# Mutations in a minibinder against an Actinomycetes MarR-type protein

The binder covered a largely helical surface of its target, an HTH marR-type domain-containing protein from Actinomycetes. This surface combined several arginines with alanines, methionines and a histidine. Every structure described here was predicted, and each binding outcome was computed from those structures rather than measured.

Target sequence: MADTPYAPSRIRALPSWLLGRAAARGHRLVADALAAEGMRMMHHAVLSAVGELGPVSQAELGRTLRIDPKDMVAIVNDLQRDGLVTRTPDPRDRRKNAVEISADGRRRLRRTQQLGDEANAELTADLTPAEREQLVALLTRIALPEG

Starting binder, 71 residues: MDQDDAFVLMQYLVGAIAAEARKRGVPEKEAREFMKRILEGIISKYEPEDSQLYLLNMFLNELEDLLKAGQ

This is the structural model for those sequences.
């Protein structure tokens, strides 16, 4: 309470303000957990996408994740240097390379996904399991409306 | 201002800049470049290096989404 920054009481009761504070805390918890495993947030996001979508080009990854091409090249280079992904010529277009997750990459991704799950459990530690389920359902309706 | 405050400030600024850009008819690319400079300043000062590219990308994508929703 004493460490909470001032905001007028009416604003502090708004769902939008509360969601912003929760998002800030959730980001910090996940980022800290990943950093303990030596994984940067963006590298984790890219590795996750390669695991789900691979084999996939860097151009497709950049469009899907909405990451600037120069940043995507740097991230994929880092992941390849660490042995987490490989590049192979795309059988449909030899001018392109497909990015694919390696066996070490899949093991690393499972560990970092578990760390993210643990960070989110910490975020919601004061909630019962029923309250967590309700929170997720409500946030899904707000953040991912039926389109 | 602590890290959580900086995060909330950036959320507010994204919304405010999107609204102003729509009101003035600023092209999306120009609004994005303007926001990028502001975010880089805040992020570099208040966020750990491991998060900086992620947060920059996240807030710029939010700006882009807000600009498109107003069209």
């Amino acid at each position: 309470m004493a460490d909470t920054p001032y905001a007028p009481s009416r604003i502090r009761a708004l769902p939008s303000w509360l969601l912003g504070r929760a998002a800030a805390r959730g980001h910090r918890l996940v980022a800290d957990a990943l950093a303990a495993e030596g994984m940067r947030m963006m590298h984790h996001a890219v590795l996750s996408a390669v695991g789900e979508l691979g084999p996939v080009s860097q151009a497709e990854l950049g469009r899907t994740l909405r990451i600037d091409p120069k940043d995507m090249v740097a991230i994929v280079n880092d992941l390849q240097r660490d042995g987490l992904v490989t590049r192979t010529p795309d059988p449909r277009d030899r001018r392109k390379n497909a990015v694919e997750i390696s066996a070490d990459g899949r093991r690393r991704l499972r560990r970092t996904q578990q760390l993210g799950d643990e960070a989110n459990a910490e975020l919601t530690a004061d909630l019962t399991p029923a309250e967590r389920e309700q929170l997720v359902a409500l946030l899904t309706r707000i953040a991912l409306p039926e389109g | 201002m602590d890290q959580d405050d900086a995060f909330v400030l950036m959320q507010y600024l994204v919304g405010a800049i999107a609204a102003e850009a729509r009101k003035r008819g600023v092209p999306e690319k120009e609004a994005r470049e303007f926001m990028k400079r502001i975010l880089e300043g805040i992020i570099s000062k208040y966020e750990p290096e491991d998060s900086q590219l992620y947060l920059l990308n996240m807030f710029l994508n939010e700006l882009e989404d807000l600009l498109k929703a107003g069209q």

Helix 1 of the binder lay against the target from Arg21 to Arg28, while helix 3 ran past target His27, Met41 and Met42 to the loop bearing Arg66. Each mutant was compared with its parent, the best design up to that point, and only improvements were carried forward.

## N57V

N57V was evaluated for its effect on predicted binding, and the call was strongly unfavorable. Binder Asn57, in helix 3, had rested on target Met42 and hydrogen-bonded to the backbone of Arg66. The mutant could not be placed reliably, possibly because valine cannot form that side-chain bond and is poorly suited to helices.

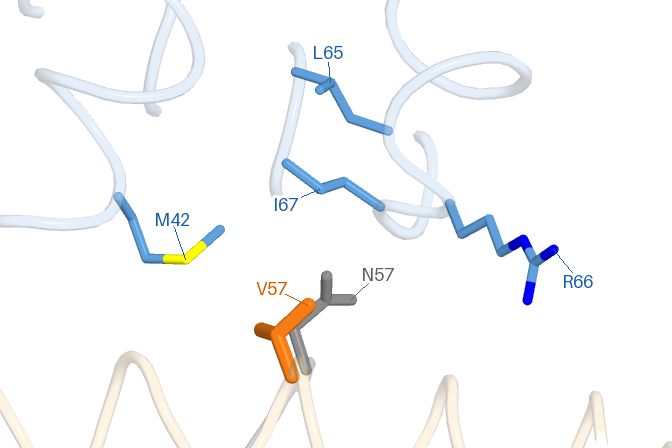
N57V near target Met42, Leu65, Arg66 and Ile67, with the old side chain gray, the new one orange and target residues blue. Throughout, dashed lines are the polar contacts of just the one model drawn; the description keeps to bonds found in a majority of the models.

## D5K

The D5K mutant was predicted to bind the target worse. Binder Asp5, in helix 1, had formed a salt bridge with target Arg21. Lysine presumably turned that attraction into repulsion, although no dependable complex emerged to show it.

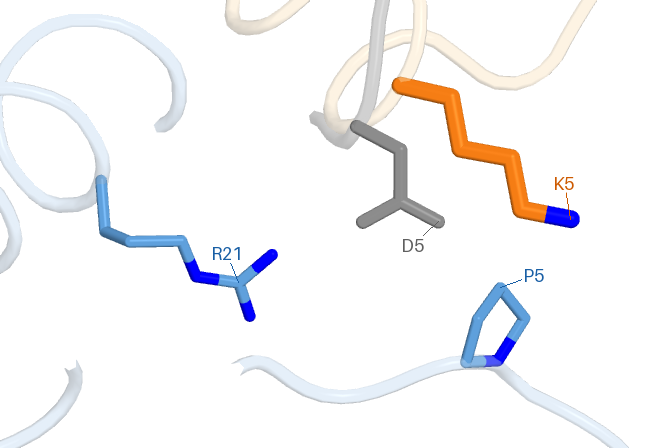
D5K beside target Pro5 and Arg21.

## Y54Q and E64W

Together, Y54Q and E64W fell far short of the parent in predicted binding. In binder helix 3, Tyr54 had packed against target His27, Met41 and Met42, and binder Glu64 had paired with target Arg66. The mutant lacked both that ring and that charge, and its placement was uncertain. Neither mutation could be blamed individually.

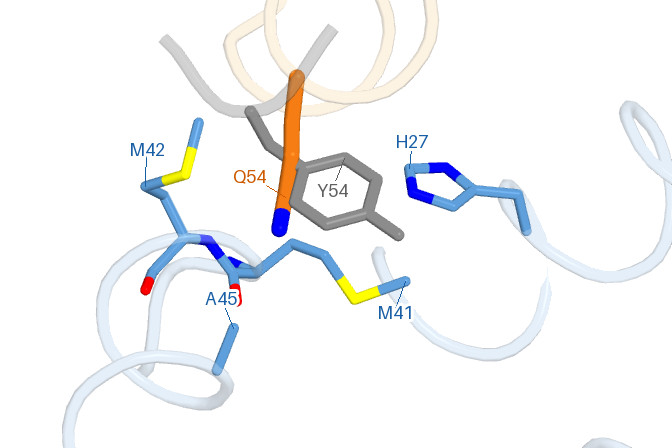
Y54Q with target His27, Met41, Met42 and Ala45.

## D5W

Relative to the parent, D5W made a poorer predicted binder. Tryptophan could not replace the salt bridge to target Arg21, and the binding mode was again unresolved. With both a positive and a neutral replacement faring worse, loss of the negative charge seemed the common cause.

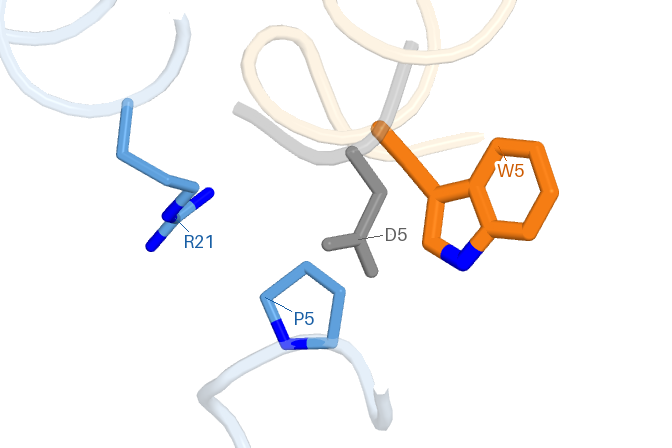
D5W beside target Pro5 and Arg21.

## E47Q

E47Q was assessed for its effect on modelled binding, and the call was favorable. Glu47, in a binder loop, had only grazed target His27, and glutamine made no persistent contact. Elsewhere, binder Asp4 gained packing against target Arg28, while binder Leu53 lost contact with target Ile75. These shifts did not clearly explain the gain. E47Q was carried forward.

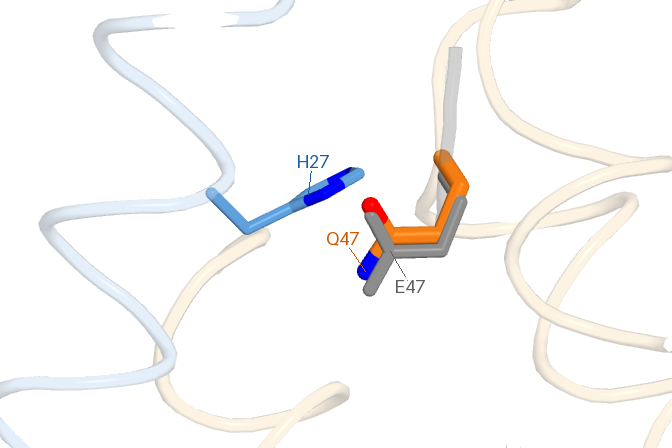
E47Q near target His27.

## L53Y

The L53Y mutant was expected to bind much worse. Binder Leu53, in helix 3, had sat against target Met42 and Asp71. No convincing arrangement was found with tyrosine, suggesting that its larger, rigid ring fitted the site poorly.

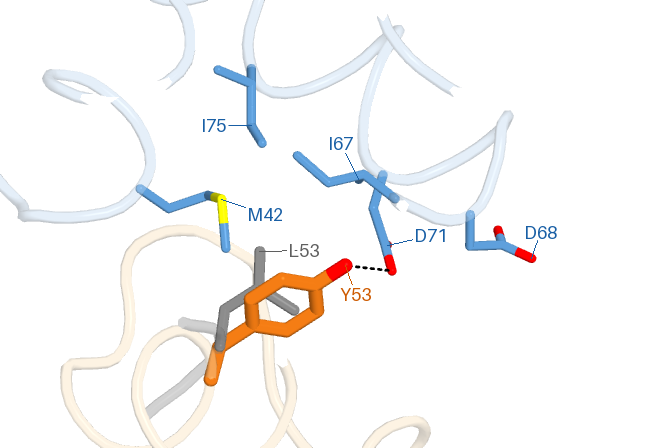
L53Y among target Met42, Ile67, Asp68, Asp71 and Ile75.

## D4L

D4L underperformed the parent in computed binding. Binder Asp4, in helix 1, had contacted target Ala24 and Arg28, forming a salt bridge with the latter. Leucine lay against target Arg21, Ala24 and Arg25, but this packing apparently did not compensate for the lost charge pair.

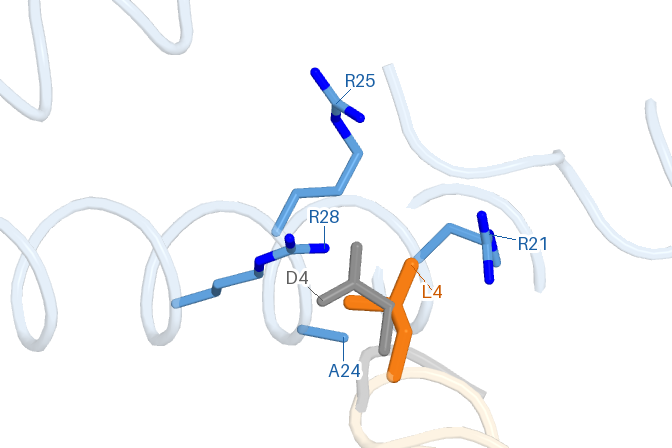
D4L with target Arg21, Ala24, Arg25 and Arg28.

## D4E

Relative to the parent, D4E made an equivalent predicted binder. Glutamate preserved the packing and the salt bridge to target Arg28, and also reached Arg25. Taken with D4L, this suggested that charge mattered more than length here. The parent kept Asp4.

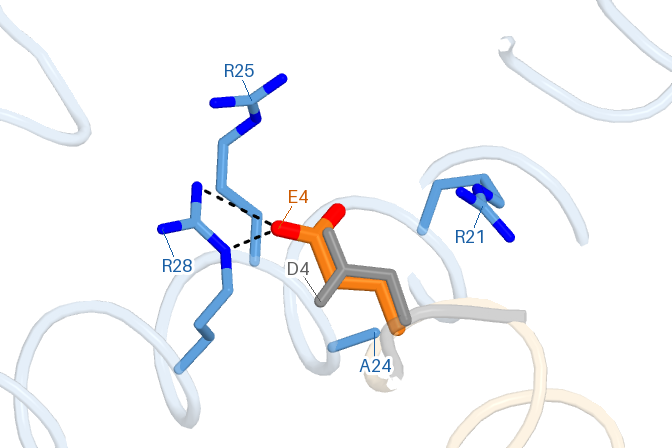
D4E with target Arg21, Ala24, Arg25 and Arg28.

## Q3Y

Q3Y was evaluated for predicted binding, and the call was unfavorable. Both glutamine and tyrosine at this helix 1 position touched target Arg28, but in the mutant, binder Asp4 no longer packed against that arginine. The bulky ring may have disturbed its neighbor's fit.

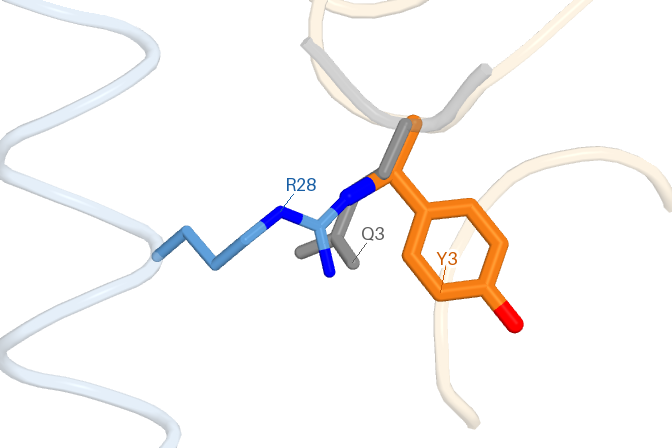
Q3Y beside target Arg28.

## Y54W

The Y54W mutant was predicted to bind about as well as the parent. Tryptophan kept the contacts with target Met41 and Met42 and exchanged His27 for Ala45. Either large aromatic side chain seemed able to cover this mostly nonpolar patch, and the binder retained Tyr54.

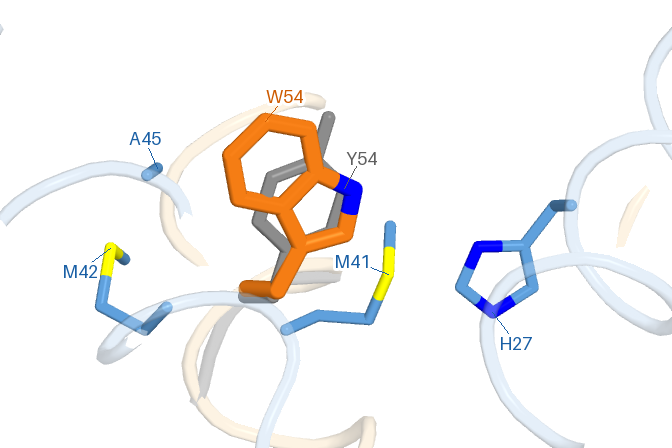
Y54W with target His27, Met41, Met42 and Ala45.

## D65E

D65E underperformed the parent in modelled binding. Glutamate, in helix 3, maintained the salt bridge to target Arg66 and added packing against it, but binder Asn57 lost its hydrogen bond to that arginine's backbone. The longer side chain may have preserved one interaction at the expense of another.

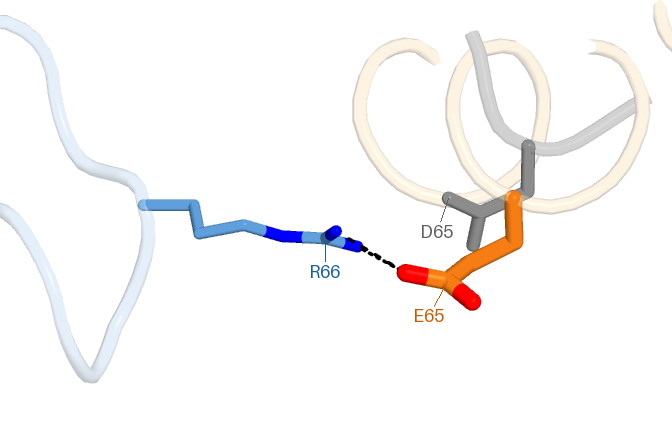
D65E beside target Arg66.

## Y54L

Relative to the parent, Y54L made a weaker predicted binder. Leucine still touched target Met41 and Met42 but missed His27, while binder Leu53 regained target Ile75. Tryptophan had also given up target His27, without penalty, so leucine's smaller packing surface was the likelier explanation.

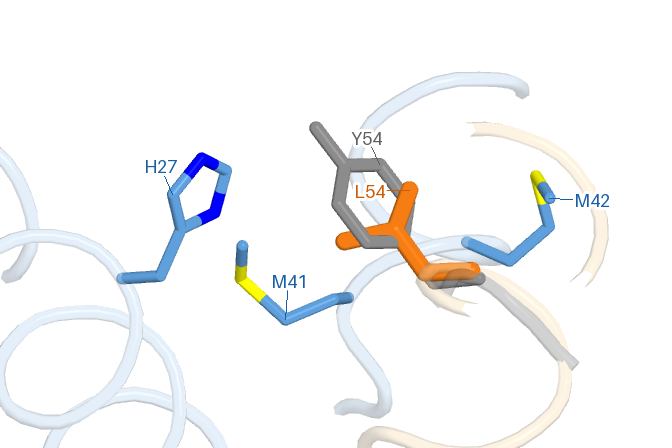
Y54L with target His27, Met41 and Met42.

## I38V and L63F

I38V and L63F were evaluated together for predicted binding, and the call was neutral. Binder positions 38, in helix 2, and 63, in helix 3, had no consistent target contact before or after mutation. Binder Leu53 again picked up target Ile75, without evident benefit. The pair was not adopted.

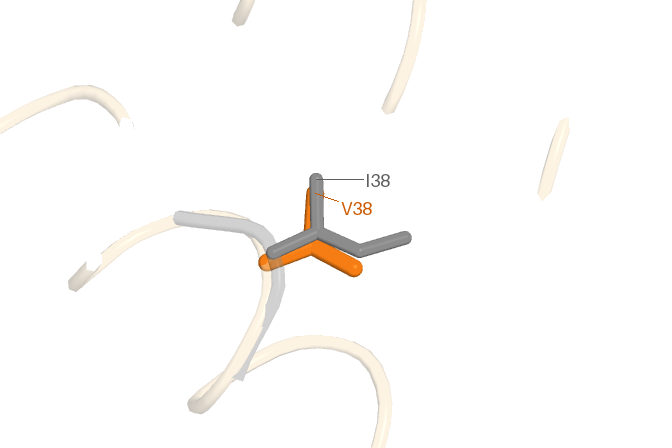
I38V, with no target residue close enough to draw.

## I38V and Q52R

The mutant combining I38V and Q52R was predicted to bind better. Neither binder position 38 nor position 52, in helix 3, engaged the target steadily in either design, so contacts did not explain the gain. The preceding result hinted at a role for Q52R, but neither mutation was tested alone. Both joined E47Q in the parent.

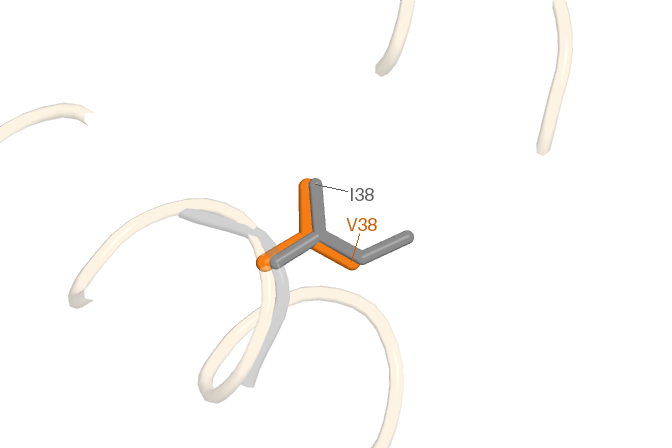
I38V, with no target residue near enough to show.

## D50N

D50N outperformed the parent in computed binding. Binder Asp50, in helix 3, had simply rested against target Arg40. Asparagine kept that contact and added a hydrogen bond to the backbone of target Ala31, while its own backbone bonded to that of target Met41. Unlike aspartate, asparagine has a side chain that can donate hydrogen bonds, which plausibly helped seat this end of the helix. D50N was carried forward.

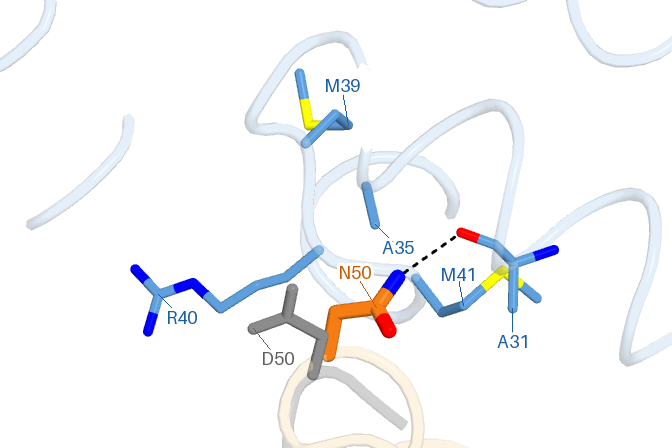
D50N among target Ala31, Ala35, Met39, Arg40 and Met41.

## L55Y

Relative to the parent, L55Y made a far poorer predicted binder. Binder Leu55, in helix 3, had packed against target His27. Tyrosine held no stable contact and the binder shifted on the target, suggesting that the original arrangement could not accommodate the ring.

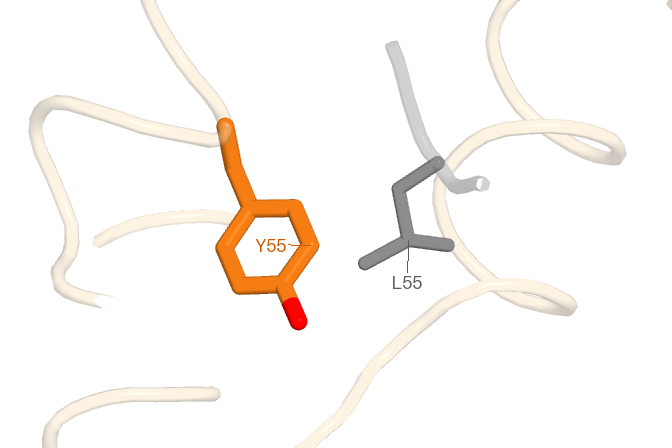
L55Y, with the old binder overlaid on the new pose and no target residue close enough to draw.

## Y54L in the Asn50 parent

Y54L was evaluated again in the updated parent, and the call on predicted binding was unfavorable. As before, leucine kept target Met41 and Met42 but lost His27, and binder Leu53 gained target Ile75. The intervening mutations had apparently not relaxed the preference for a large aromatic residue.

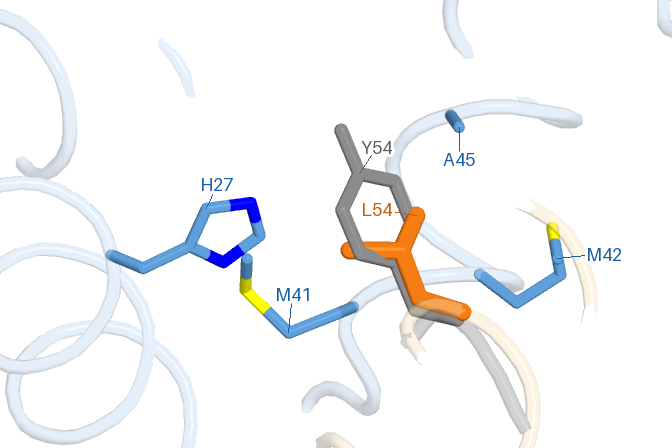
Y54L with target His27, Met41, Met42 and Ala45.

## L53F

The L53F mutant was expected to bind worse. Phenylalanine kept leucine's contact with target Asp71 but lost Met42, while binder Asn50 gained contact with target Ala35. Both aromatic replacements had thus fared poorly, suggesting that leucine's smaller, branched shape suited this site better.

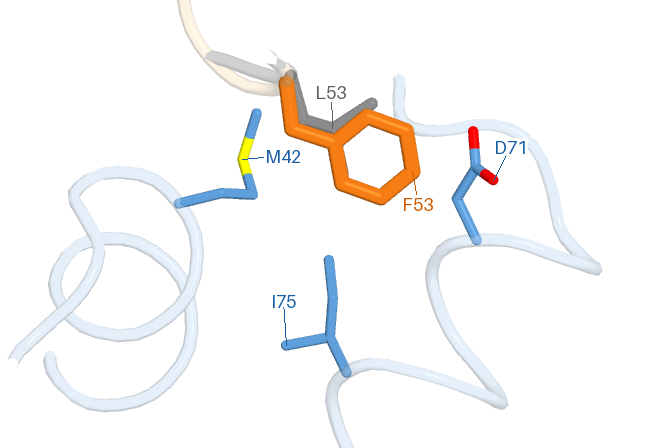
L53F with target Met42, Asp71 and Ile75.

## I38V, E47Q, D50N and Q52R combined

The best design carried these four mutations. Its predicted binding was far better than that of the starting binder, and its interface was modelled with confidence.

Final sequence: MDQDDAFVLMQYLVGAIAAEARKRGVPEKEAREFMKRVLEGIISKYQPENSRLYLLNMFLNELEDLLKAGQ

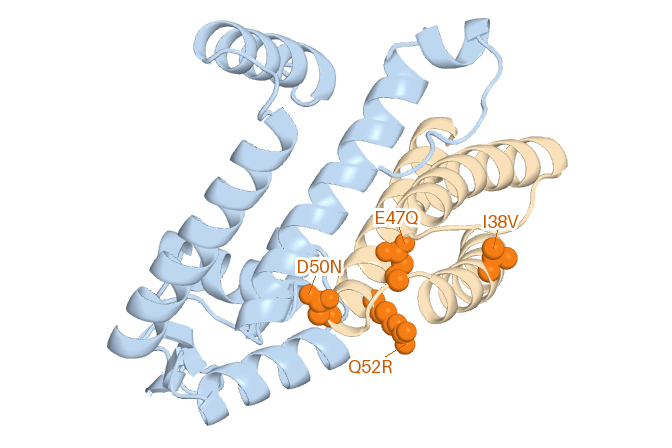
The final complex, with the target pale blue, the binder pale orange and side chains that differ from the start as orange spheres.

## What the predictions favored

On binder helix 1, the predictions favored acidic residues facing the target's arginines: aspartate or glutamate at position 4 for Arg28, and aspartate at position 5 for Arg21. Binder Phe7 covered target Ala23, Ala24 and His27 but was never varied.

On binder helix 3, they favored leucines at 53 and 55 flanking tyrosine or tryptophan at 54, which together covered the patch around target His27, Met41 and Met42. Asparagines at binder positions 50 and 57 bracketed this patch with hydrogen bonds to the target backbone. Binder Ser51 bonded to target His27, and binder Asn61, Glu64 and Asp65 engaged target Arg66. Of these four, only position 65 was varied alone, and aspartate was preferred to glutamate. E47Q and the I38V and Q52R pair were also favored, despite making no lasting contact.

The predictions argued against removing the negative charge at binder positions 4 or 5, placing aromatic rings at 3, 53 or 55, shrinking the side chain at 54, or sacrificing the hydrogen bond from Asn57. Added packing did not appear to repay a lost salt bridge or a lost bond to the target backbone.